# Side-chain changes in a minibinder against a bacterial DUF2442 domain-containing protein

The binder covers a surface of a bacterial DUF2442 domain-containing protein made of several strands, a glycine-rich loop and flanking helices. The strands offer a small hydrophobic patch, bordered by arginines and a run of acidic residues. The binder is a helical miniprotein of 71 residues.

Target sequence: MSTSAANDLRANTAATTILVTDDVLHVVLADGRELSVPLVWFPRLLAGTAAQRANWRLIGGGVGVHWPDLDEDVSVAGLLRGMRAPT

Starting binder sequence: SKLGEIILRIFYEKYGVFDKDLYEEALELARNMDDPELAAAFYDFMSYLKEDKPEIFKKVYKEAEKEFAAQ

This is the structural model for those sequences.
């Protein structure tokens, strides 16, 4: 087993674009999928202003997203894990 | 990168900077730095920690170097 499997998953599931609405966190992945999760899952984002919510950056090449004004981090792996049934 | 793995662990375990899911993703980057794309992603992650948490980063780096040197 080579390390390319881990790289393939990251390349396909890396975040590229974020949009925060009043109710929803939208995340666009490198493979074109879009994730929509309830904003209430992220109290710091929920409490932020529109400007603070819009001020995000990709981290680790898109494995995660950081909001400096709110000191909030969200990982793509964490979003996907939270959206699937528990094992 | 053994030093990188120690840095991430201290950030996660001692300082609570990010959650387990983000820690595990960053750890995979640190473990696969022979891949240039993953190495670049790891250094981008380190840059984020250094820029966003500069005082914690300084403390963590010093602690990690001490632990690494003791091995």
């Amino acid at each position: 087993m080579s390390t390319s499997a881990a790289n393939d998953l990251r390349a396909n599931t890396a975040a590229t674009t974020i949009l925060v609405t009043d109710d929803v966190l939208h995340v666009v992945l490198a493979d074109g999928r879009e994730l929509s999760v309830p904003l209430v899952w992220f109290p710091r984002l929920l409490a932020g202003t529109a400007a603070q919510r819009a001020n995000w950056r990709l981290i680790g090449g898109g494995v995660g997203v950081h909001w400096p004004d709110l000191d909030e981090d969200v990982s793509v792996a964490g979003l996907l894990r939270g959206m699937r049934a528990p094992t | 990168s053994k030093l990188g793995e120690i840095i991430l662990r201290i950030f996660y375990e001692k300082y609570g900077v990010f959650d387990k899911d983000l820690y595990e993703e960053a750890l995979e980057l640190a473990r696969n730095m022979d891949d240039p794309e993953l190495a670049a992603a790891f250094y981008d992650f380190m840059s984020y920690l250094k820029e966003d948490k500069p005082e914690i980063f300084k403390k963590v780096y010093k602690e990690a170097e001490k632990e690494f040197a003791a091995q």

All structures are predicted, and each effect is judged from a model's score for the interface, with nothing measured in the laboratory.

The starting binder engages mainly through helices 2 and 3. Its L22, F45 and Y48 gather around target I59, while its D44 hydrogen-bonds to the backbone of target G60 and G61. Salt bridges to target R10, R57, D71 and R81 surround this centre. Each new design is made from, and compared with, the best design so far.

## Design 1: F18K, D21Y and L38T

With F18K, D21Y and L38T, the design is superior to the start by the score. Loop residue F18 only grazes target D73, whereas K18 forms salt bridges with target D71 and D73 and hydrogen-bonds to the D71 backbone, despite lying near target R44. In helix 2, D21Y trades a salt bridge to target R81 for broader packing across target A77, G78, R81 and M83. In helix 3, L38T replaces packing against target N7 and R10 with a hydrogen bond to R10. Binder D19 also gains hydrogen bonds to target S75.

Both charge pairing and aromatic coverage plausibly help, though neither is isolated. All three changes are carried forward.

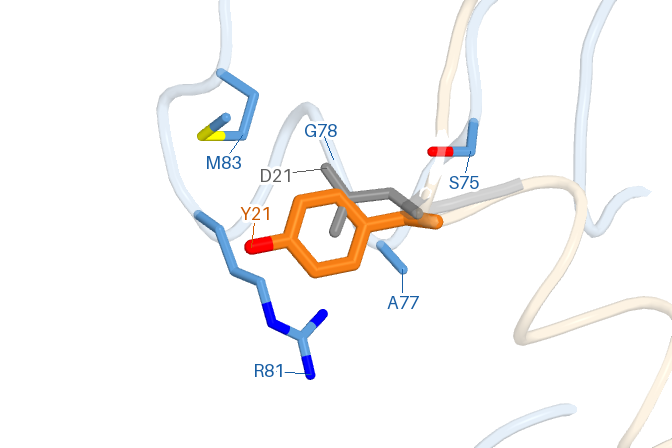
D21Y beside target S75, A77, G78, R81 and M83, with the old side chain gray, the new one orange and target residues blue. Here and below, any dashes link polar atoms that lie close in one sampled model; the text counts only contacts that most of the models share.

## Design 2: L22H, T38S and D52H

Combining L22H, T38S and D52H gives a design far inferior by the score, and the model cannot place it reliably. In the best design so far, L22 of helix 2 rests against target I59, V63, D73 and S75, while binder T38 and D52 hydrogen-bond to target R10 and H66, respectively. A polar histidine probably suits the hydrophobic patch less well than leucine, although the other changes may contribute.

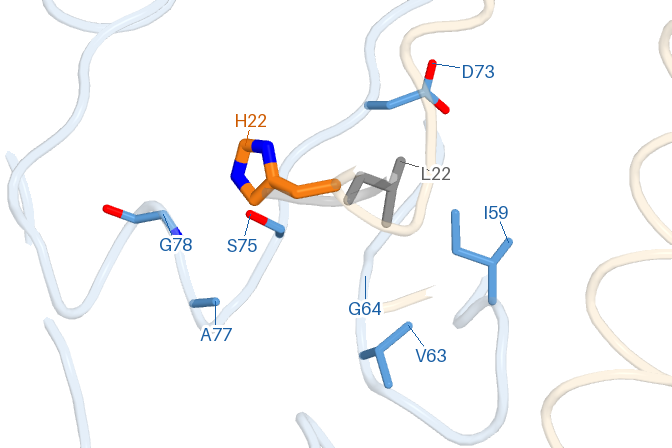
L22H laid onto the earlier pose, near target I59, V63, D73 and S75.

## Design 3: Y21D, L22W and D44Q

The score rates Y21D, L22W and D44Q far inferior, and no dependable complex is predicted. Y21D removes the ring that covers target A77, G78, R81 and M83. Tryptophan may be too bulky for the leucine's place beside target I59 and V63. In helix 3, D44Q neutralizes a carboxylate that pairs with target R57 and hydrogen-bonds to the glycine loop.

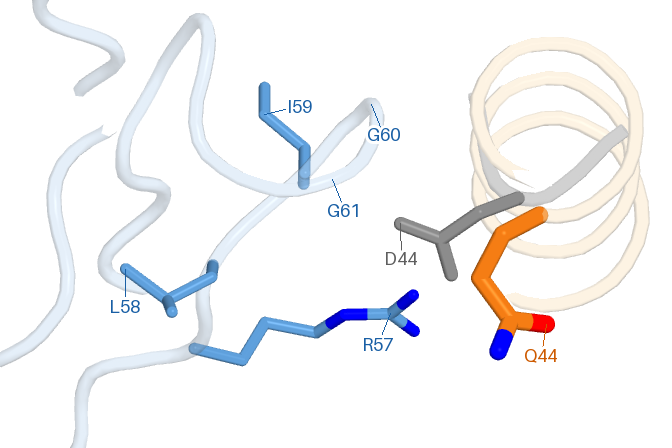
D44Q laid onto the earlier pose, near target R57, G60 and G61.

## Design 4: E37K and P54S

E37K and P54S together are superior by the score. Neither position, in helices 3 and 4 respectively, contacts the target steadily before or after. Elsewhere, binder K18 switches its salt bridges from target D71 and D73 to E72 and reaches target P86. Binder D52 gains packing against target H66, and binder D44 loses its salt bridge to target R57. These shifts do not clearly explain the gain. Both changes are kept.

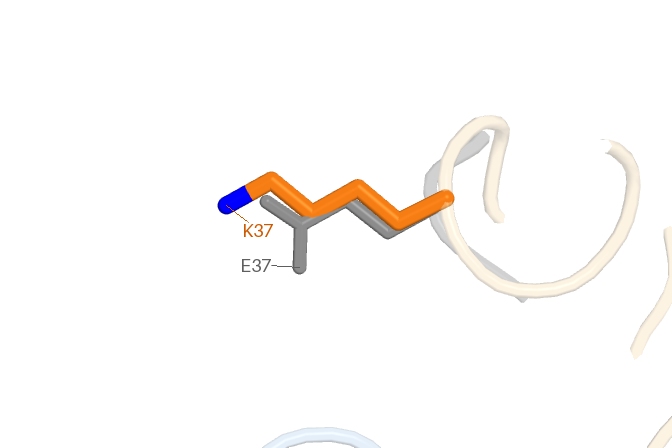
E37K, with no target residue close enough to be drawn.

## Design 5: L29Y, D34Q and S47G

The design carrying L29Y, D34Q and S47G is inferior by the score. L29 in helix 2 touches target R10, G60 and V63, but tyrosine retains only V63. Loop residue 34 loses a faint contact with target T3, and position 47 has no steady partner either way. Reduced packing, or a flexible glycine within helix 3, may outweigh a new salt bridge between binder E25 and target R10.

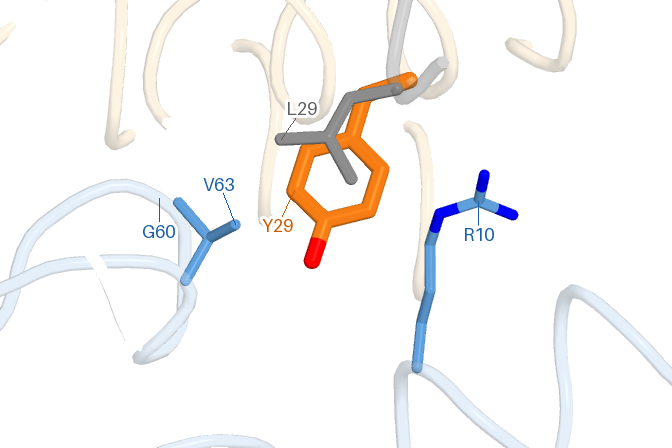
L29Y with target R10, G60 and V63.

## Design 6: D52E and E55K

D52E and E55K leave the score essentially unchanged. At the end of helix 3, the longer glutamate preserves the salt bridge to target R57 and the contact with target H66, and it also reaches target P68. Position 55 in helix 4 has no steady partner. Either acid seems acceptable at position 52, and the pair is not carried forward.

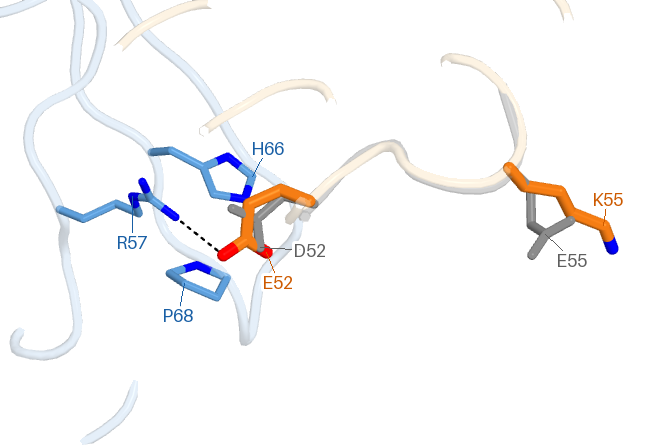
D52E and E55K with target R57, H66 and P68.

## Design 7: D19Q and E25S

With D19Q and E25S, the design is about level with the best design so far. Loop residue D19 hydrogen-bonds to the side chain and backbone of target S75, whereas glutamine bonds to the backbone of target D73. In helix 2, E25S keeps contact with target V63 but gives up A77. These positions appear tolerant, unless opposing effects cancel. Neither change is kept.

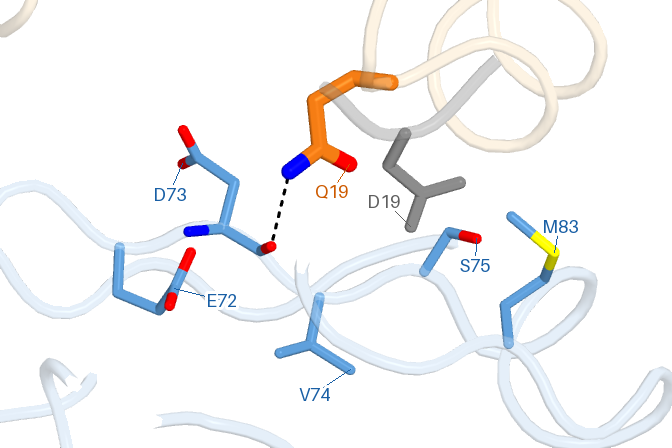
D19Q with target E72, D73, V74, S75 and M83.

## Design 8: A41I and S47Y

A41I and S47Y, both in helix 3, make the design far inferior by the score. A41 sits against target G60, and isoleucine adds contact with target R10, while Y47 finds no steady partner. However, binder L22 loses target V63 and binder L29 loses target G60. This suggests that the larger, branched residue at position 41 pushes helix 2 out of its fit.

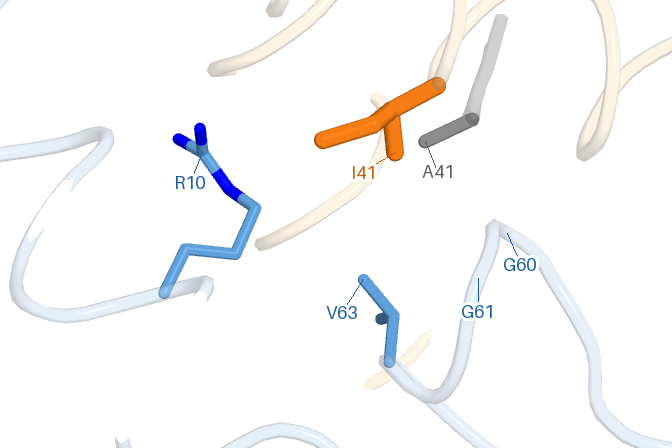
A41I with target R10, G60, G61 and V63.

## Design 9: K18F, E25I and L29R

By the score, the combination of K18F, E25I and L29R is far inferior. Phenylalanine loses all the lysine's contacts, including the salt bridge to target E72, and I25 touches only target V63. R29 hydrogen-bonds to the backbone of target G60 but brings a positive charge close to target R10. Lost charge pairing and added repulsion are likely contributors, and binder L22 also loses contact with target I59.

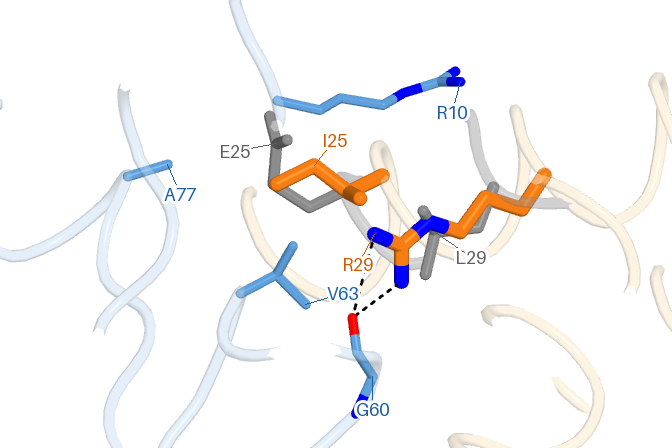
E25I and L29R with target R10, G60, V63 and A77.

## Design 10: K18F, Y21D and Y48F

K18F, Y21D and Y48F yield a design that is far inferior by the score and whose placement is uncertain. The first two changes restore starting residues, removing the lysine that pairs with target E72 and the ring beside target M83. In helix 3, Y48F keeps a ring that could meet target I59 and H66 but deletes the hydroxyl that bonds to target D73. The cost of that hydroxyl cannot be separated from the reversions.

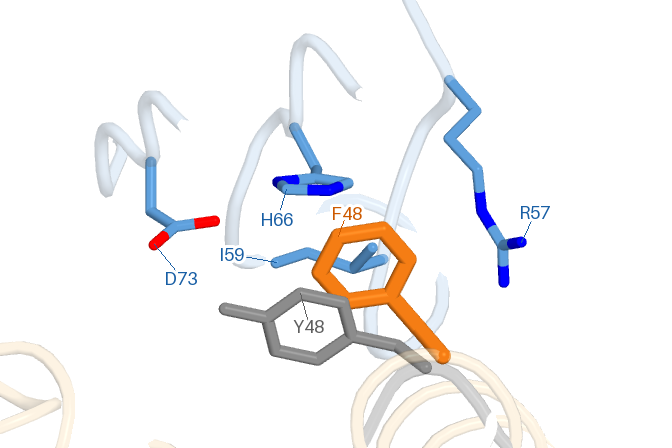
Y48F laid onto the earlier pose, near target R57, I59, H66 and D73.

## Design 11: A26G, S47D and D52E

The design with A26G, S47D and D52E is superior by the score. Position 26 in helix 2 has no steady target contact, while D47 now brushes target R57. E52 keeps the aspartate's salt bridge to R57 and its contact with target H66, and also lies against the arginine. Binder E25 gains a salt bridge to target R10, and binder F45 reaches target V63.

More negative charge near target R57 may help. Because D52E brings no gain alongside E55K in design 6, it probably does not account for the result alone. All three changes are carried forward.

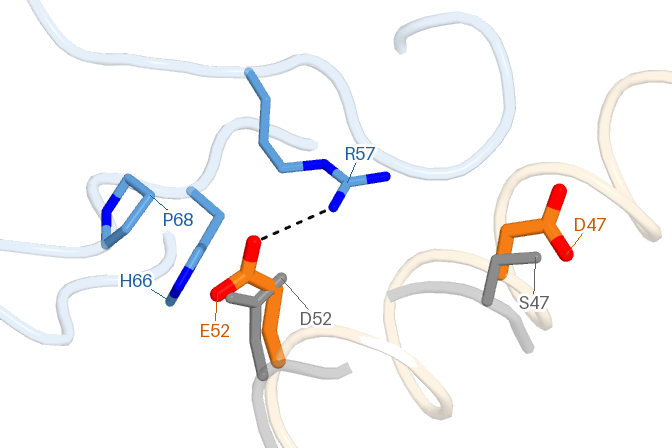
D52E and S47D with target R57, H66 and P68.

## Design 12: Y21F, L29E and F45S

Y21F, L29E and F45S prove far inferior by the score, with no trustworthy arrangement of the two chains. F45 in helix 3 covers target I59, G60 and V63, which a small polar serine is unlikely to do. This is the most plausible cause, although the design also loses the Y21 hydroxyl and the leucine lying against target R10.

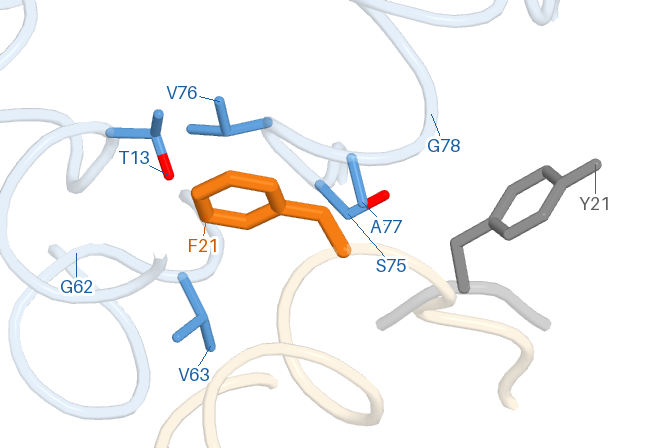
Y21F laid onto the earlier pose, near target V63, S75, A77 and G78.

## Design 13: K20W and K53N

Together, K20W and K53N are far inferior by the score. Position 20 in helix 2 makes no steady target contact with either side chain. Loop residue K53 forms salt bridges with target D71 and D73, and neutral asparagine loses both. Binder K18 shifts from target E72 to D71, while binder E52 comes close to the like charge of D71. The acidic patch therefore seems to favor a positive partner at position 53.

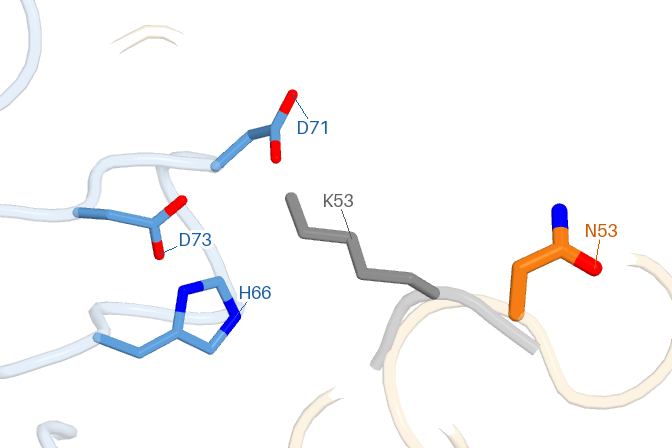
K53N with target H66, D71 and D73.

## Design 14: K18E, E28Q and D44W

After K18E, E28Q and D44W, the design is far inferior by the score and cannot be positioned with confidence. K18E reverses a charge that pairs with target E72. D44W puts a bulky ring where a small carboxylate bonds to the backbone of target G60 and G61. Either could be disruptive, whereas E28 in helix 2 has only marginal contact with target R10 to lose.

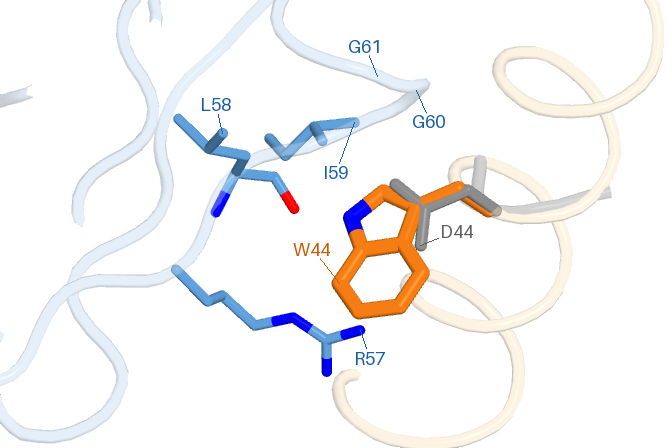
D44W laid onto the earlier pose, near target R57, I59, G60 and G61.

## Design 15: D44S and F45I

The pair D44S and F45I is far inferior by the score. Serine keeps a backbone hydrogen bond to target G60 but not G61, and isoleucine touches target I59 and G60 but not V63. Binder L22 and E25 also lose target I59 and V63, respectively. Smaller side chains here appear to loosen the centre of the interface, even though each retains its polar or hydrophobic character.

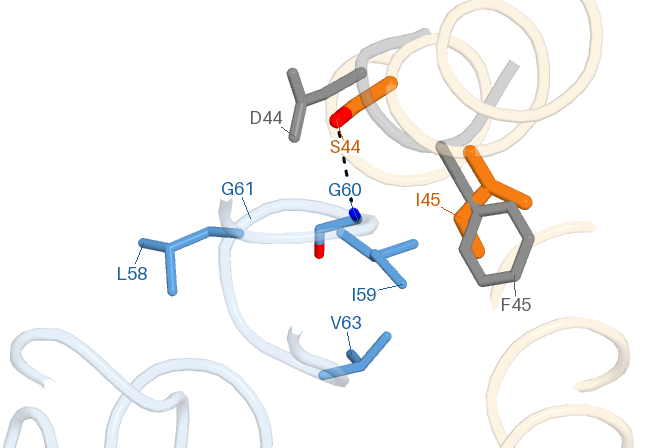
D44S and F45I with target I59, G60, G61 and V63.

## Design 16: L22I, Y48D and K53E

L22I, Y48D and K53E produce a design far inferior by the score, and the model settles on no reliable complex. Y48 and K53 both engage target D73, so acids at these positions probably turn attraction into repulsion. Y48D also removes the ring against target I59 and H66, while L22I alters the branching of the side chain beside target V63.

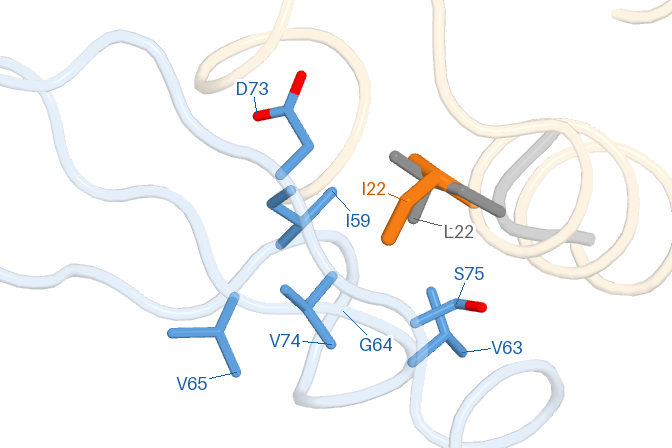
L22I laid onto the earlier pose, near target I59, V63, D73 and S75.

## Design 17: Y21S, E28L and K53I

The score marks Y21S, E28L and K53I as far inferior, and the binder's position is unresolved. Serine is too small to span the tyrosine's site on target A77, G78, R81 and M83. Isoleucine cannot replace the lysine's salt bridges to target D71 and D73. These losses probably matter more than the change at peripheral position 28.

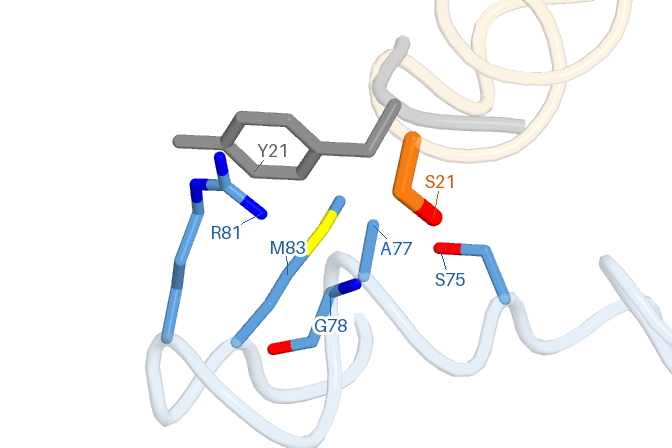
Y21S laid onto the earlier pose, near target A77, G78, R81 and M83.

## Design 18: K18H and Y48E

With K18H and Y48E, the design is far inferior by the score and lacks a well-defined placement. Histidine is mostly neutral and is likely a poor substitute for lysine opposite target E72. Glutamate removes the aromatic cover from target I59 and H66 and would set a negative charge beside target D73.

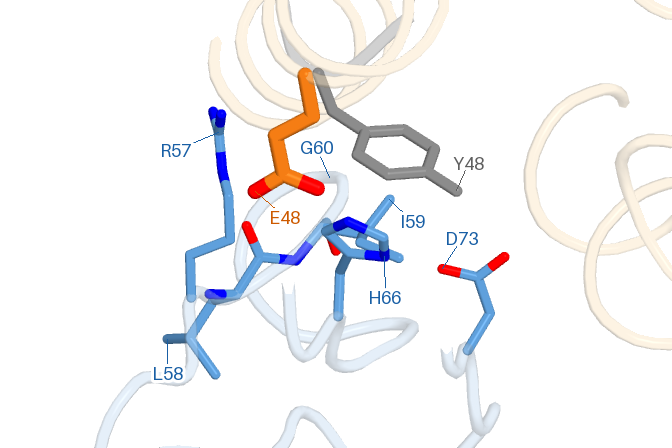
Y48E laid onto the earlier pose, near target R57, I59, H66 and D73.

## The resulting design

Design 11 is the best overall. It is far superior to the start by the score, and its interface is predicted with confidence. It carries F18K, D21Y, A26G, E37K, L38T, S47D, D52E and P54S.

Final binder sequence: SKLGEIILRIFYEKYGVKDKYLYEEGLELARNMDDPKTAAAFYDFMDYLKEEKSEIFKKVYKEAEKEFAAQ

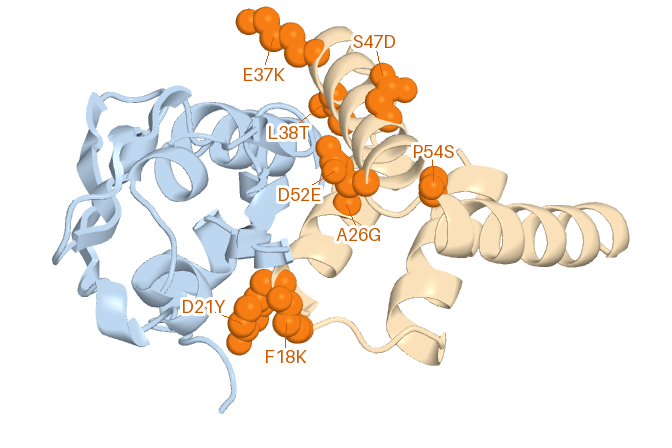
The whole final complex, with the target pale blue, the binder pale orange and side chains that differ from the start as orange spheres.

## What this target wants from a binder

The predictions favor a closely fitted hydrophobic centre, with binder L22 and F45 on target I59 and V63, and binder Y48 covering target I59 and H66 while hydrogen-bonding to D73. Beside it, they favor aspartate at binder position 44 for the backbone of the glycine loop, a small residue at 41, and tyrosine at 21 across target A77, G78, R81 and M83.

Around the rim, they favor complementary charges: lysines at binder positions 18 and 53 for target D71, E72 and D73, and acids at 51 and 52 for target R57. Binder positions 19 and 25 appear more forgiving.

Because every design combines changes, these preferences are inferences. The predictions argue against shrinking or enlarging the central side chains, making the hydrophobic ones polar, removing the rim lysines, or placing acids opposite the target's acidic run and arginine beside target R10.